# Mutating a minibinder against a PEP-CTERM sorting domain-containing protein

The surface covered by the binder consisted of several β-strands, carrying a mix of small polar and hydrophobic side chains, and neighboring loops with exposed phenylalanines. It belonged to a PEP-CTERM sorting domain-containing protein from Chitinibacteraceae. All structures and changes in binding described here were computed, not measured.

Target sequence: MKLLKKLVSASFLLTAFVSAQAAVYDFGSLSTLKTISANVNPGDVNDTFAFSLGQQSNVTGAAVSVLFANPFNPSVPLLNLSNGKVELFRADNSFVNSFTFDNKAQAGTAFNGLAAGSYFFKVTGKADGAFGGSYTLSSAAVTAPVPEPETYALMGMGLVGLLAARRRKAQQAA

Starting 65-residue minibinder: QNFSQALSGNYTPKQRKVLEKAVERIRERQRENPANGDGDHSAFKSAEERIEFYEKIKREFEEAQ

The predicted pose of the binder on its target:
Amino acid sequence: MKLLKKLVSASFLLTAFVSAQAAVYDFGSLSTLKTISANVNPGDVNDTFAFSLGQQSNVTGAAVSVLFANPFNPSVPLLNLSNGKVELFRADNSFVNSFTFDNKAQAGTAFNGLAAGSYFFKVTGKADGAFGGSYTLSSAAVTAPVPEPETYALMGMGLVGLLAARRRKAQQAA
Amino acid sequence: QNFSQALSGNYTPKQRKVLEKAVERIRERQRENPANGDGDHSAFKSAEERIEFYEKIKREFEEAQ
């Protein structure tokens, strides 16, 4: 006599939903250095940062994210942003260029010889810390009668370019 | 997803509050030092400062119940 009761376990695969999020920021003009620190909830990040150029310019974009480890569970961070990427688009959605960033050093590049007009950065990544993630995007423009050499990108120009733009702002009388 | 869902069941309410405050302080530091990027120090000026901050959070967490 077989009285074997098989318990059928219903396995619900609870996938932690990573929510998509899309914030819209506005740098306005880049006549001075602009910096925005963004706090993002857990999930996929799709933020935009609009700006405009009044004349042909060289634009510097620079970004860095935060890694904040959990001191009691180092394998699960409190804040993290994976696969950080900044893309630059013209208002007509044509692609200009991009760079990736992480939590190690401020990353950036120059976008040289941009015509007057409207633009936006798109920031993508995955906020996978328990509190989500955080990142900072900075940008400045300088008038570009002559494009910058390729060495500008090799010098890690995010910090250098942004510091030069800050000195230009500091020299302007209000 | 909010913080209490991500960490619920692992920490007391006081311990969760310590971690929430620590996250807020890190976000403040990044805003104050946006170009100070170093992988282990993205929110800190040095490894020593980071170690001291983590030790403070550890003590506060251990004191919380």

In the starting model, the binder's second helix lay against target F68, L78, L79 and F131, while binder R27 hydrogen-bonded to target N39 and S134. The third helix met target F68 and F72, and a long loop joined these two helices. Every mutation was in the binder, and each variant was compared with the baseline, the best design up to that point.

## 1. A22I

A22I was very strongly disfavored by the calculation. The alanine, in the second helix, had packed against target F68, but with isoleucine no reliable bound arrangement emerged. A larger, β-branched side chain may not have fitted beside that ring.

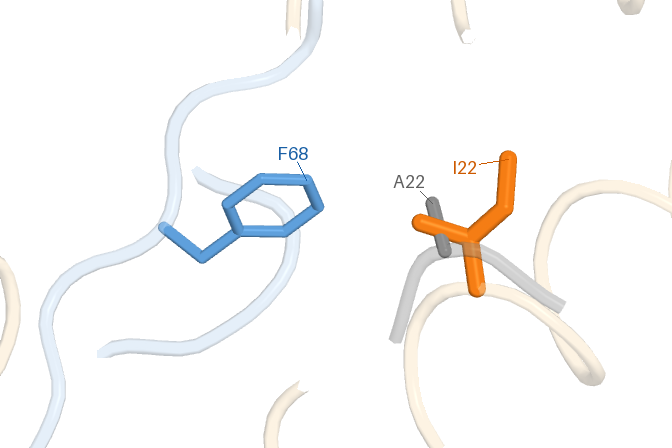
A22I beside target F68, with the old side chain in gray, the new one in orange and target residues in blue. Each close-up shows one of several predicted models, with close polar atoms joined by dashes; the text follows the consensus of the predictions, so the two can differ.

## 2. N36G

N36G was predicted to strengthen binding and became the baseline. The loop asparagine had no consistent target contact, and glycine only grazed target V64. The gains came elsewhere: binder H41 and S42 hydrogen-bonded to the backbone of target L67 and S65, respectively, and binder K58 met target P71. Glycine tolerates unusual backbone angles, which may have let the loop settle along the strand.

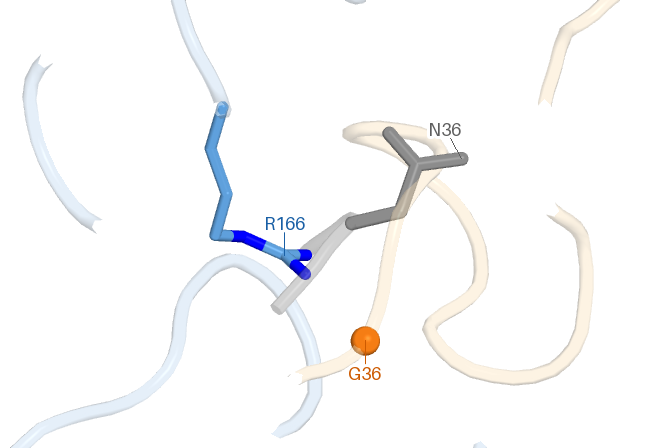
N36G, shown with target R166.

## 3. S42P

The calculation disfavored S42P. The loop serine had hydrogen-bonded to the backbone of target S65, whereas proline simply rested against target V64. Proline has neither a hydroxyl nor a backbone NH, so it was probably a poor partner for exposed polar backbone.

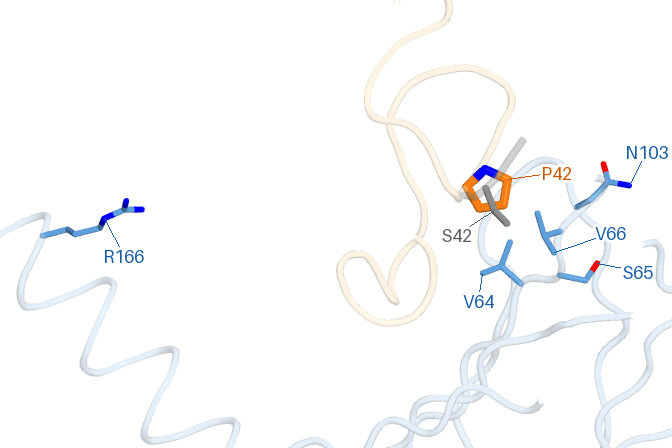
S42P with target V64, S65, V66 and N103.

## 4. A35Y + I51E

A35Y + I51E was favored, and both mutations entered the baseline. In the loop, alanine had only brushed target V64 and Q106. Tyrosine packed against target A63, V64, Q106, T136 and S138 and hydrogen-bonded to S138 and the A62 backbone. Binder P34 also moved from target T35 to T136.

Position 51, in the third helix, had no persistent target contact before or after. The tyrosine therefore seemed the likelier contributor, although this pair could not separate the effects.

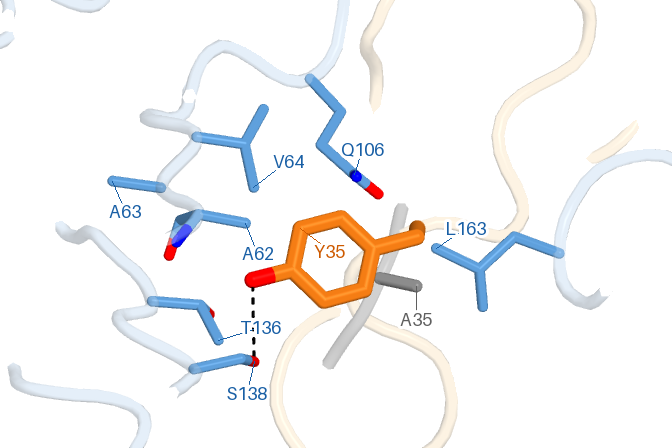
A35Y among target A62, A63, V64, Q106, T136 and S138.

## 5. D38N

D38N was predicted to weaken binding. The loop aspartate had no stable contact with the target, and asparagine only skimmed target N103 and K104. The binder shifted, however, and its Y35 lost target V64 and the bond to the A62 backbone, bonding to target T35 instead. The aspartate may have helped shape the loop.

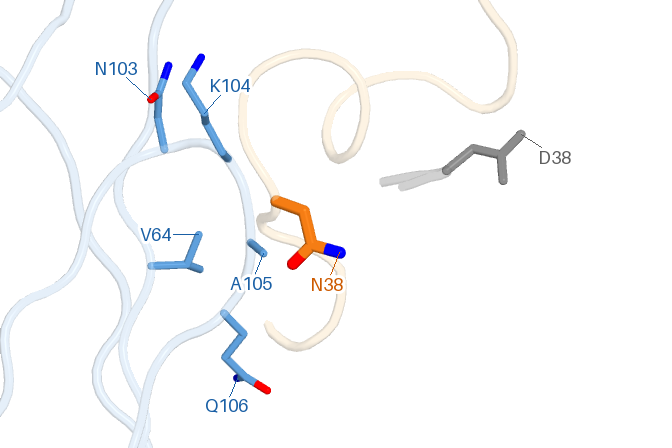
D38N near target N103 and K104, with the old binder superimposed on the new pose.

## 6. Y35L + H41N

Predicted binding weakened with Y35L + H41N. Leucine still touched target Q106 and S138 but lost the tyrosine's hydrogen bonds and the rest of its packing. Farther along the loop, asparagine exchanged the histidine's glancing contact with target N103 and K104 for a bond to the target L67 backbone. That gain apparently did not make up for the tyrosine, though neither mutation was tested alone.

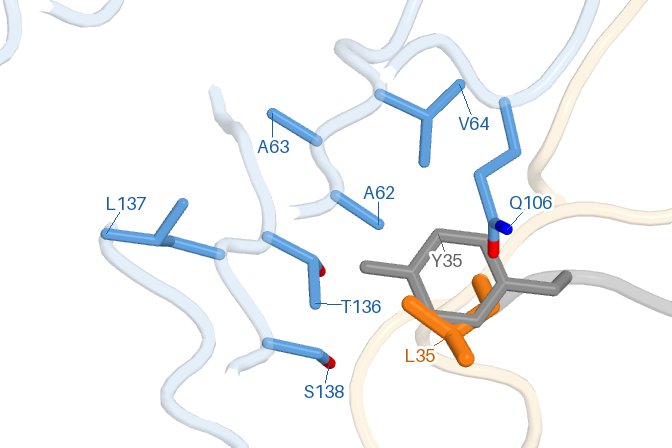
Y35L with target A62, A63, V64, Q106, T136 and S138.

## 7. Y35G

Y35G was disfavored by the calculation. Of the tyrosine's packing and hydrogen bonds across the strands, only a faint contact with target Q106 remained. As a single mutation, this showed that the baseline's predicted binding depended partly on Y35.

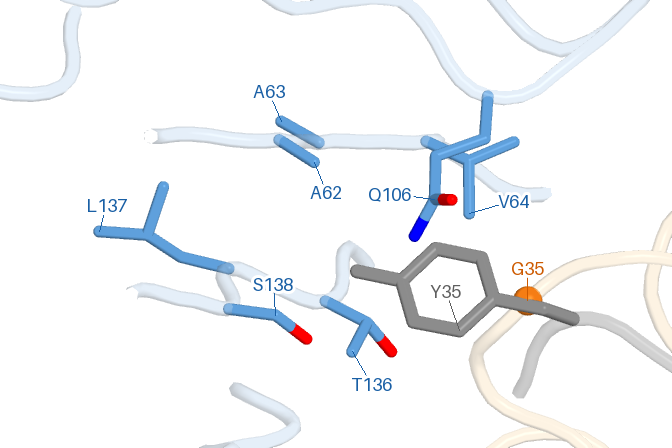
Y35G with target A62, V64, Q106 and S138.

## 8. A22L + F61H

A22L + F61H was predicted to weaken binding greatly. Leucine kept the alanine's contact with target F68 and added P71, while histidine, like the phenylalanine it replaced in the third helix, lay against target F72. Meanwhile, binder Y35 lost target V64, T136 and its bond to the A62 backbone. Extra bulk at position 22 may have displaced the binder, consistent with A22I, but the more polar histidine could also have been responsible.

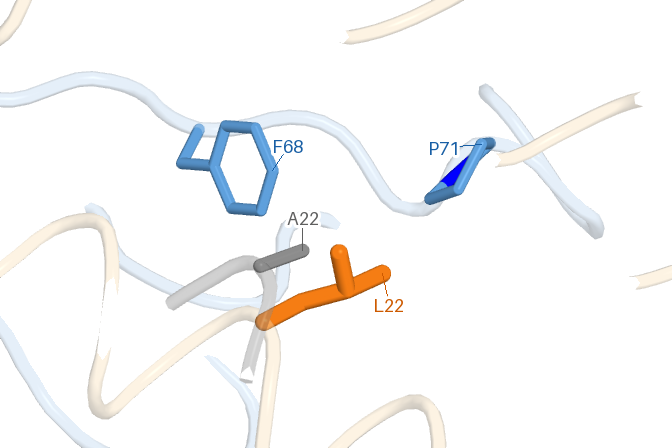
A22L beside target F68 and P71.

## 9. V23P + R27P

The calculation heavily disfavored V23P + R27P. Valine had packed among target F68, L78, L79 and F131. Arginine had hydrogen-bonded to target N39 and S134 and to the backbone of F131 and G133. With both replaced, the binder could not be placed with confidence. The prolines removed these side chains and probably disrupted the second helix as well, so the loss could not be assigned to either position.

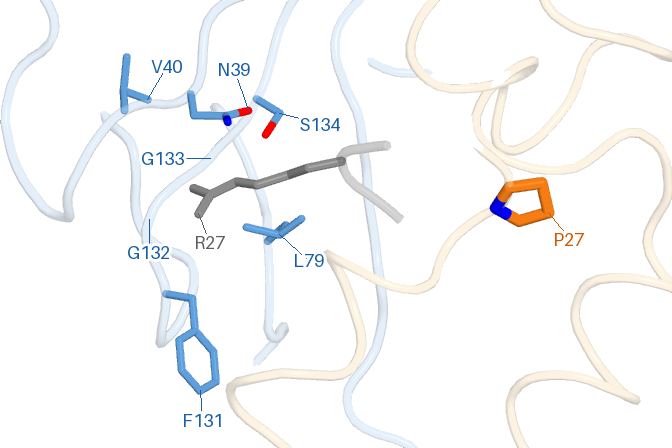
R27P near target N39, L79, F131, G133 and S134, with the variant superimposed on the earlier design's pose.

## 10. H41Y

H41Y weakened predicted binding. Histidine had lightly touched target N103 and K104, but tyrosine found no lasting partner. The binder moved, and its Y35 lost target T136 and the bonds to A62 and S138. The larger ring may have altered how the loop sat.

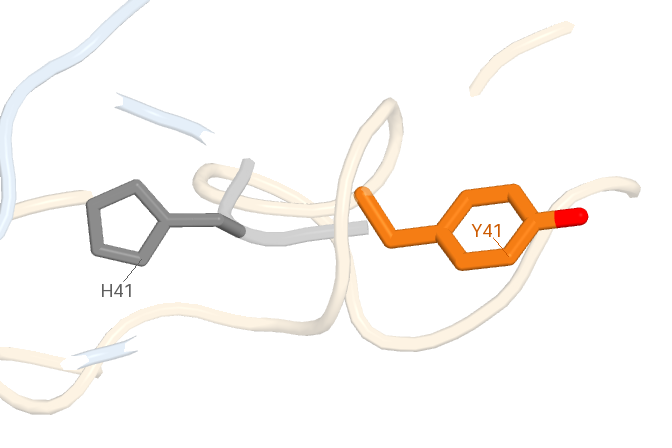
H41Y with the old binder superimposed on the new pose and no target residue close enough to draw.

## 11. N2H

N2H left predicted binding about the same, so the baseline stood. The asparagine, near the binder's N-terminus, had no regular target contact, and histidine only grazed target V18 and P42. Such marginal contact seemed to add little.

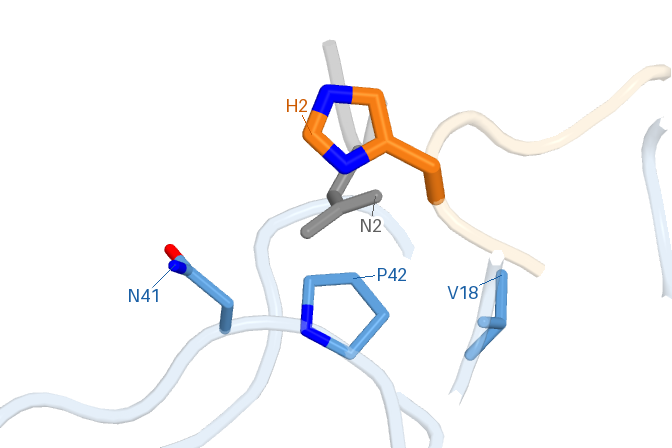
N2H near target V18, N41 and P42.

## 12. Y35S + H41Y

Y35S + H41Y was disfavored. Serine only brushed target V64 and Q106 and made neither of the original tyrosine's hydrogen bonds, suggesting that a hydroxyl was of little use without the ring's reach. The new Y41 just touched target N103, one of the histidine's loose partners. Because H41Y had been disfavored alone, the serine's share remained uncertain.

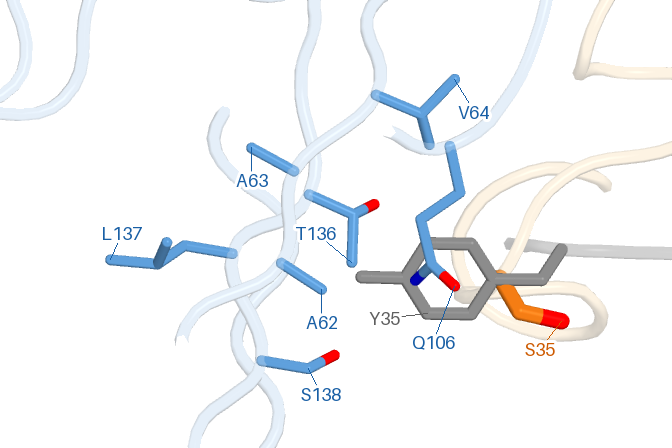
Y35S with target A62, V64, Q106 and S138.

## 13. D38A

D38A was predicted to weaken binding. Alanine made faint contacts with target V64, S65 and N103, where aspartate had held none consistently. Much as with D38N, the binder shifted, and its Y35 lost target A62, V64 and T136 while bonding to target T35. Both replacements removed the carboxylate, suggesting that it helped position the loop indirectly.

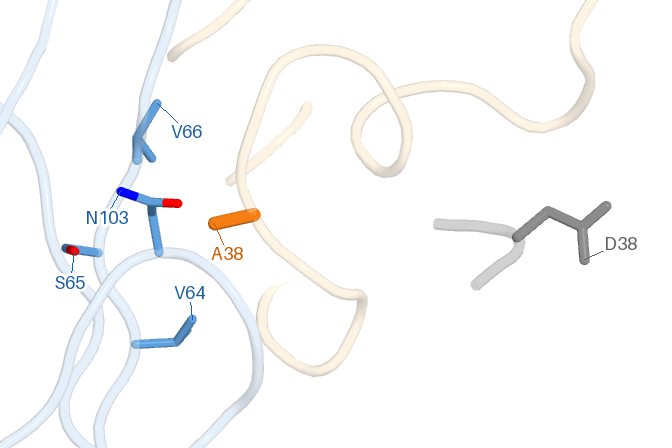
D38A near target V64, S65, V66 and N103, with the old binder superimposed on the new pose.

## 14. N2T

The calculation was essentially indifferent to N2T, which was not kept. Neither asparagine nor threonine engaged the target consistently. Together with N2H, this suggested that position 2 lay outside the working interface.

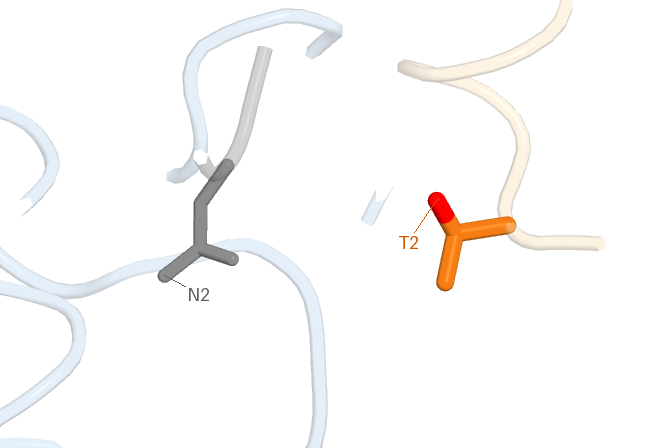
N2T with the old binder superimposed on the new pose and no target residue within drawing range.

## 15. F61V

F61V was predicted to strengthen binding and was carried into the baseline. Valine packed against target F72, as phenylalanine had. In addition, binder Y54 and I57 reached target P71, and binder S42 hydrogen-bonded to the target N103 backbone. A smaller side chain that was still hydrophobic may have let the third helix sit closer to the target's loop.

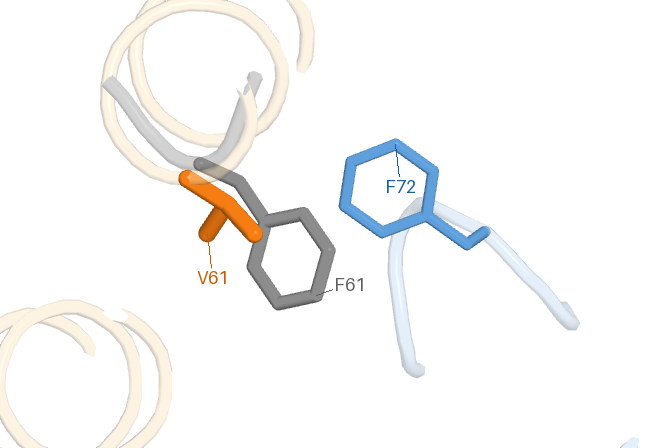
F61V beside target F72, with the old binder superimposed on the new pose.

## 16. F53M

The calculation disfavored F53M. Phenylalanine had packed against target F68 from the third helix, and methionine did not hold that contact. Binder I57 reached target F68 and binder H41 met target L67, but these gains apparently did not replace the packing between the aromatic rings.

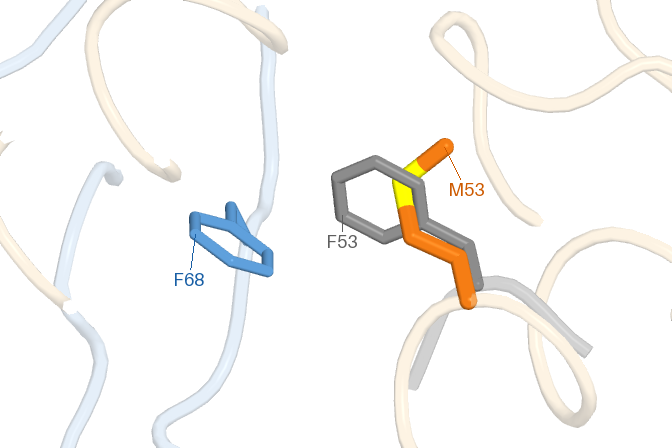
F53M beside target F68.

## 17. P34V

Predicted binding fell sharply with P34V. Both proline and valine packed against target T136, so the direct contact did not explain the result. Nearby, binder Q30 lost its bond to the target V64 backbone, and binder Y35 lost target A63 and its bond to A62. Proline's constrained backbone may have held these neighbors in place.

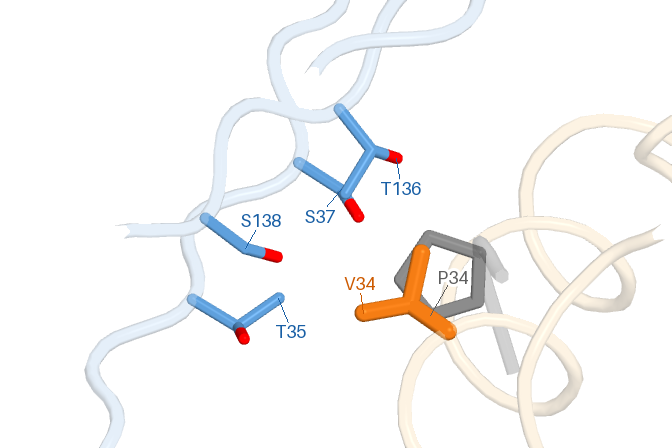
P34V with target T35, S37, T136 and S138, and the old binder superimposed on the new pose.

## 18. Y35M

Y35M was very strongly disfavored. Methionine packed broadly, against target A62, A63, V64, Q106 and T136, but lacked the tyrosine's bonds to target S138 and the A62 backbone. Binder Q30 and S42 also lost bonds to the backbone of target V64 and N103, respectively. As the other replacements had suggested, this site seemed to need both reach and hydrogen bonding.

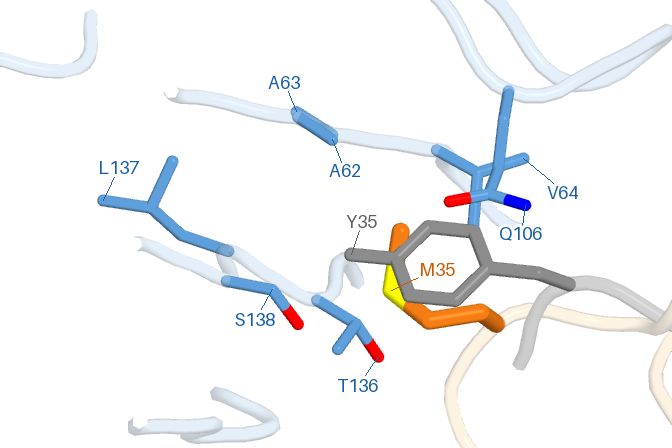
Y35M among target A62, A63, V64, Q106, T136 and S138.

## The resulting design

The best design was variant 15, carrying A35Y + N36G + I51E + F61V. It was predicted to bind far more strongly than the starting design, and its interface was modelled with confidence.

Final sequence: QNFSQALSGNYTPKQRKVLEKAVERIRERQRENPYGGDGDHSAFKSAEEREEFYEKIKREVEEAQ

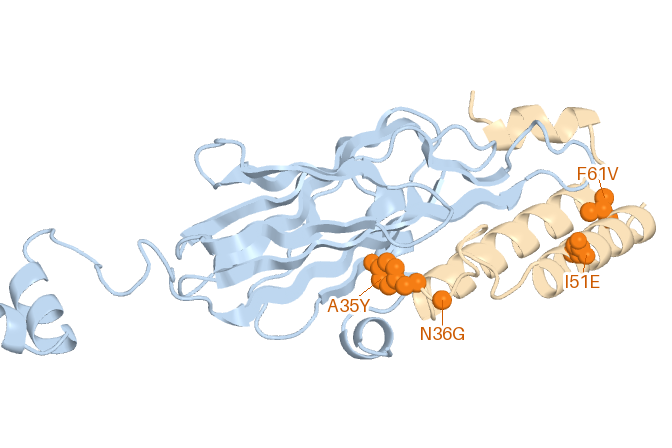
The final complex, with the target in pale blue, the binder in pale orange and side chains that differ from the start as orange spheres.

## What the predictions favored at this surface

The predictions favored hydrophobic packing around target F68, L79 and F131, supplied by binder A22, V23, I26, F53 and Y54. Alanine was preferred at position 22 and an aromatic ring at 53. Against target F72, a compact valine at binder position 61 did better than phenylalanine.

On the strands, the favored design combined packing with hydrogen bonds. Binder R27 bonded to target N39 and S134, though it was never mutated alone, while binder Q30 and S42 bonded to target backbone. Tyrosine was the preferred residue at binder position 35, where it lay across the strands and bonded to target A62 and S138. The surrounding binder loop did best with P34, G36, D38 and H41, probably because they set its shape.

The calculations argued against added bulk at binder position 22, prolines in the second helix or at 42, and the tested replacements of P34, Y35, D38 and H41. Extra contacts were generally not favored when they came at the cost of the hydrogen bonds anchoring the loop.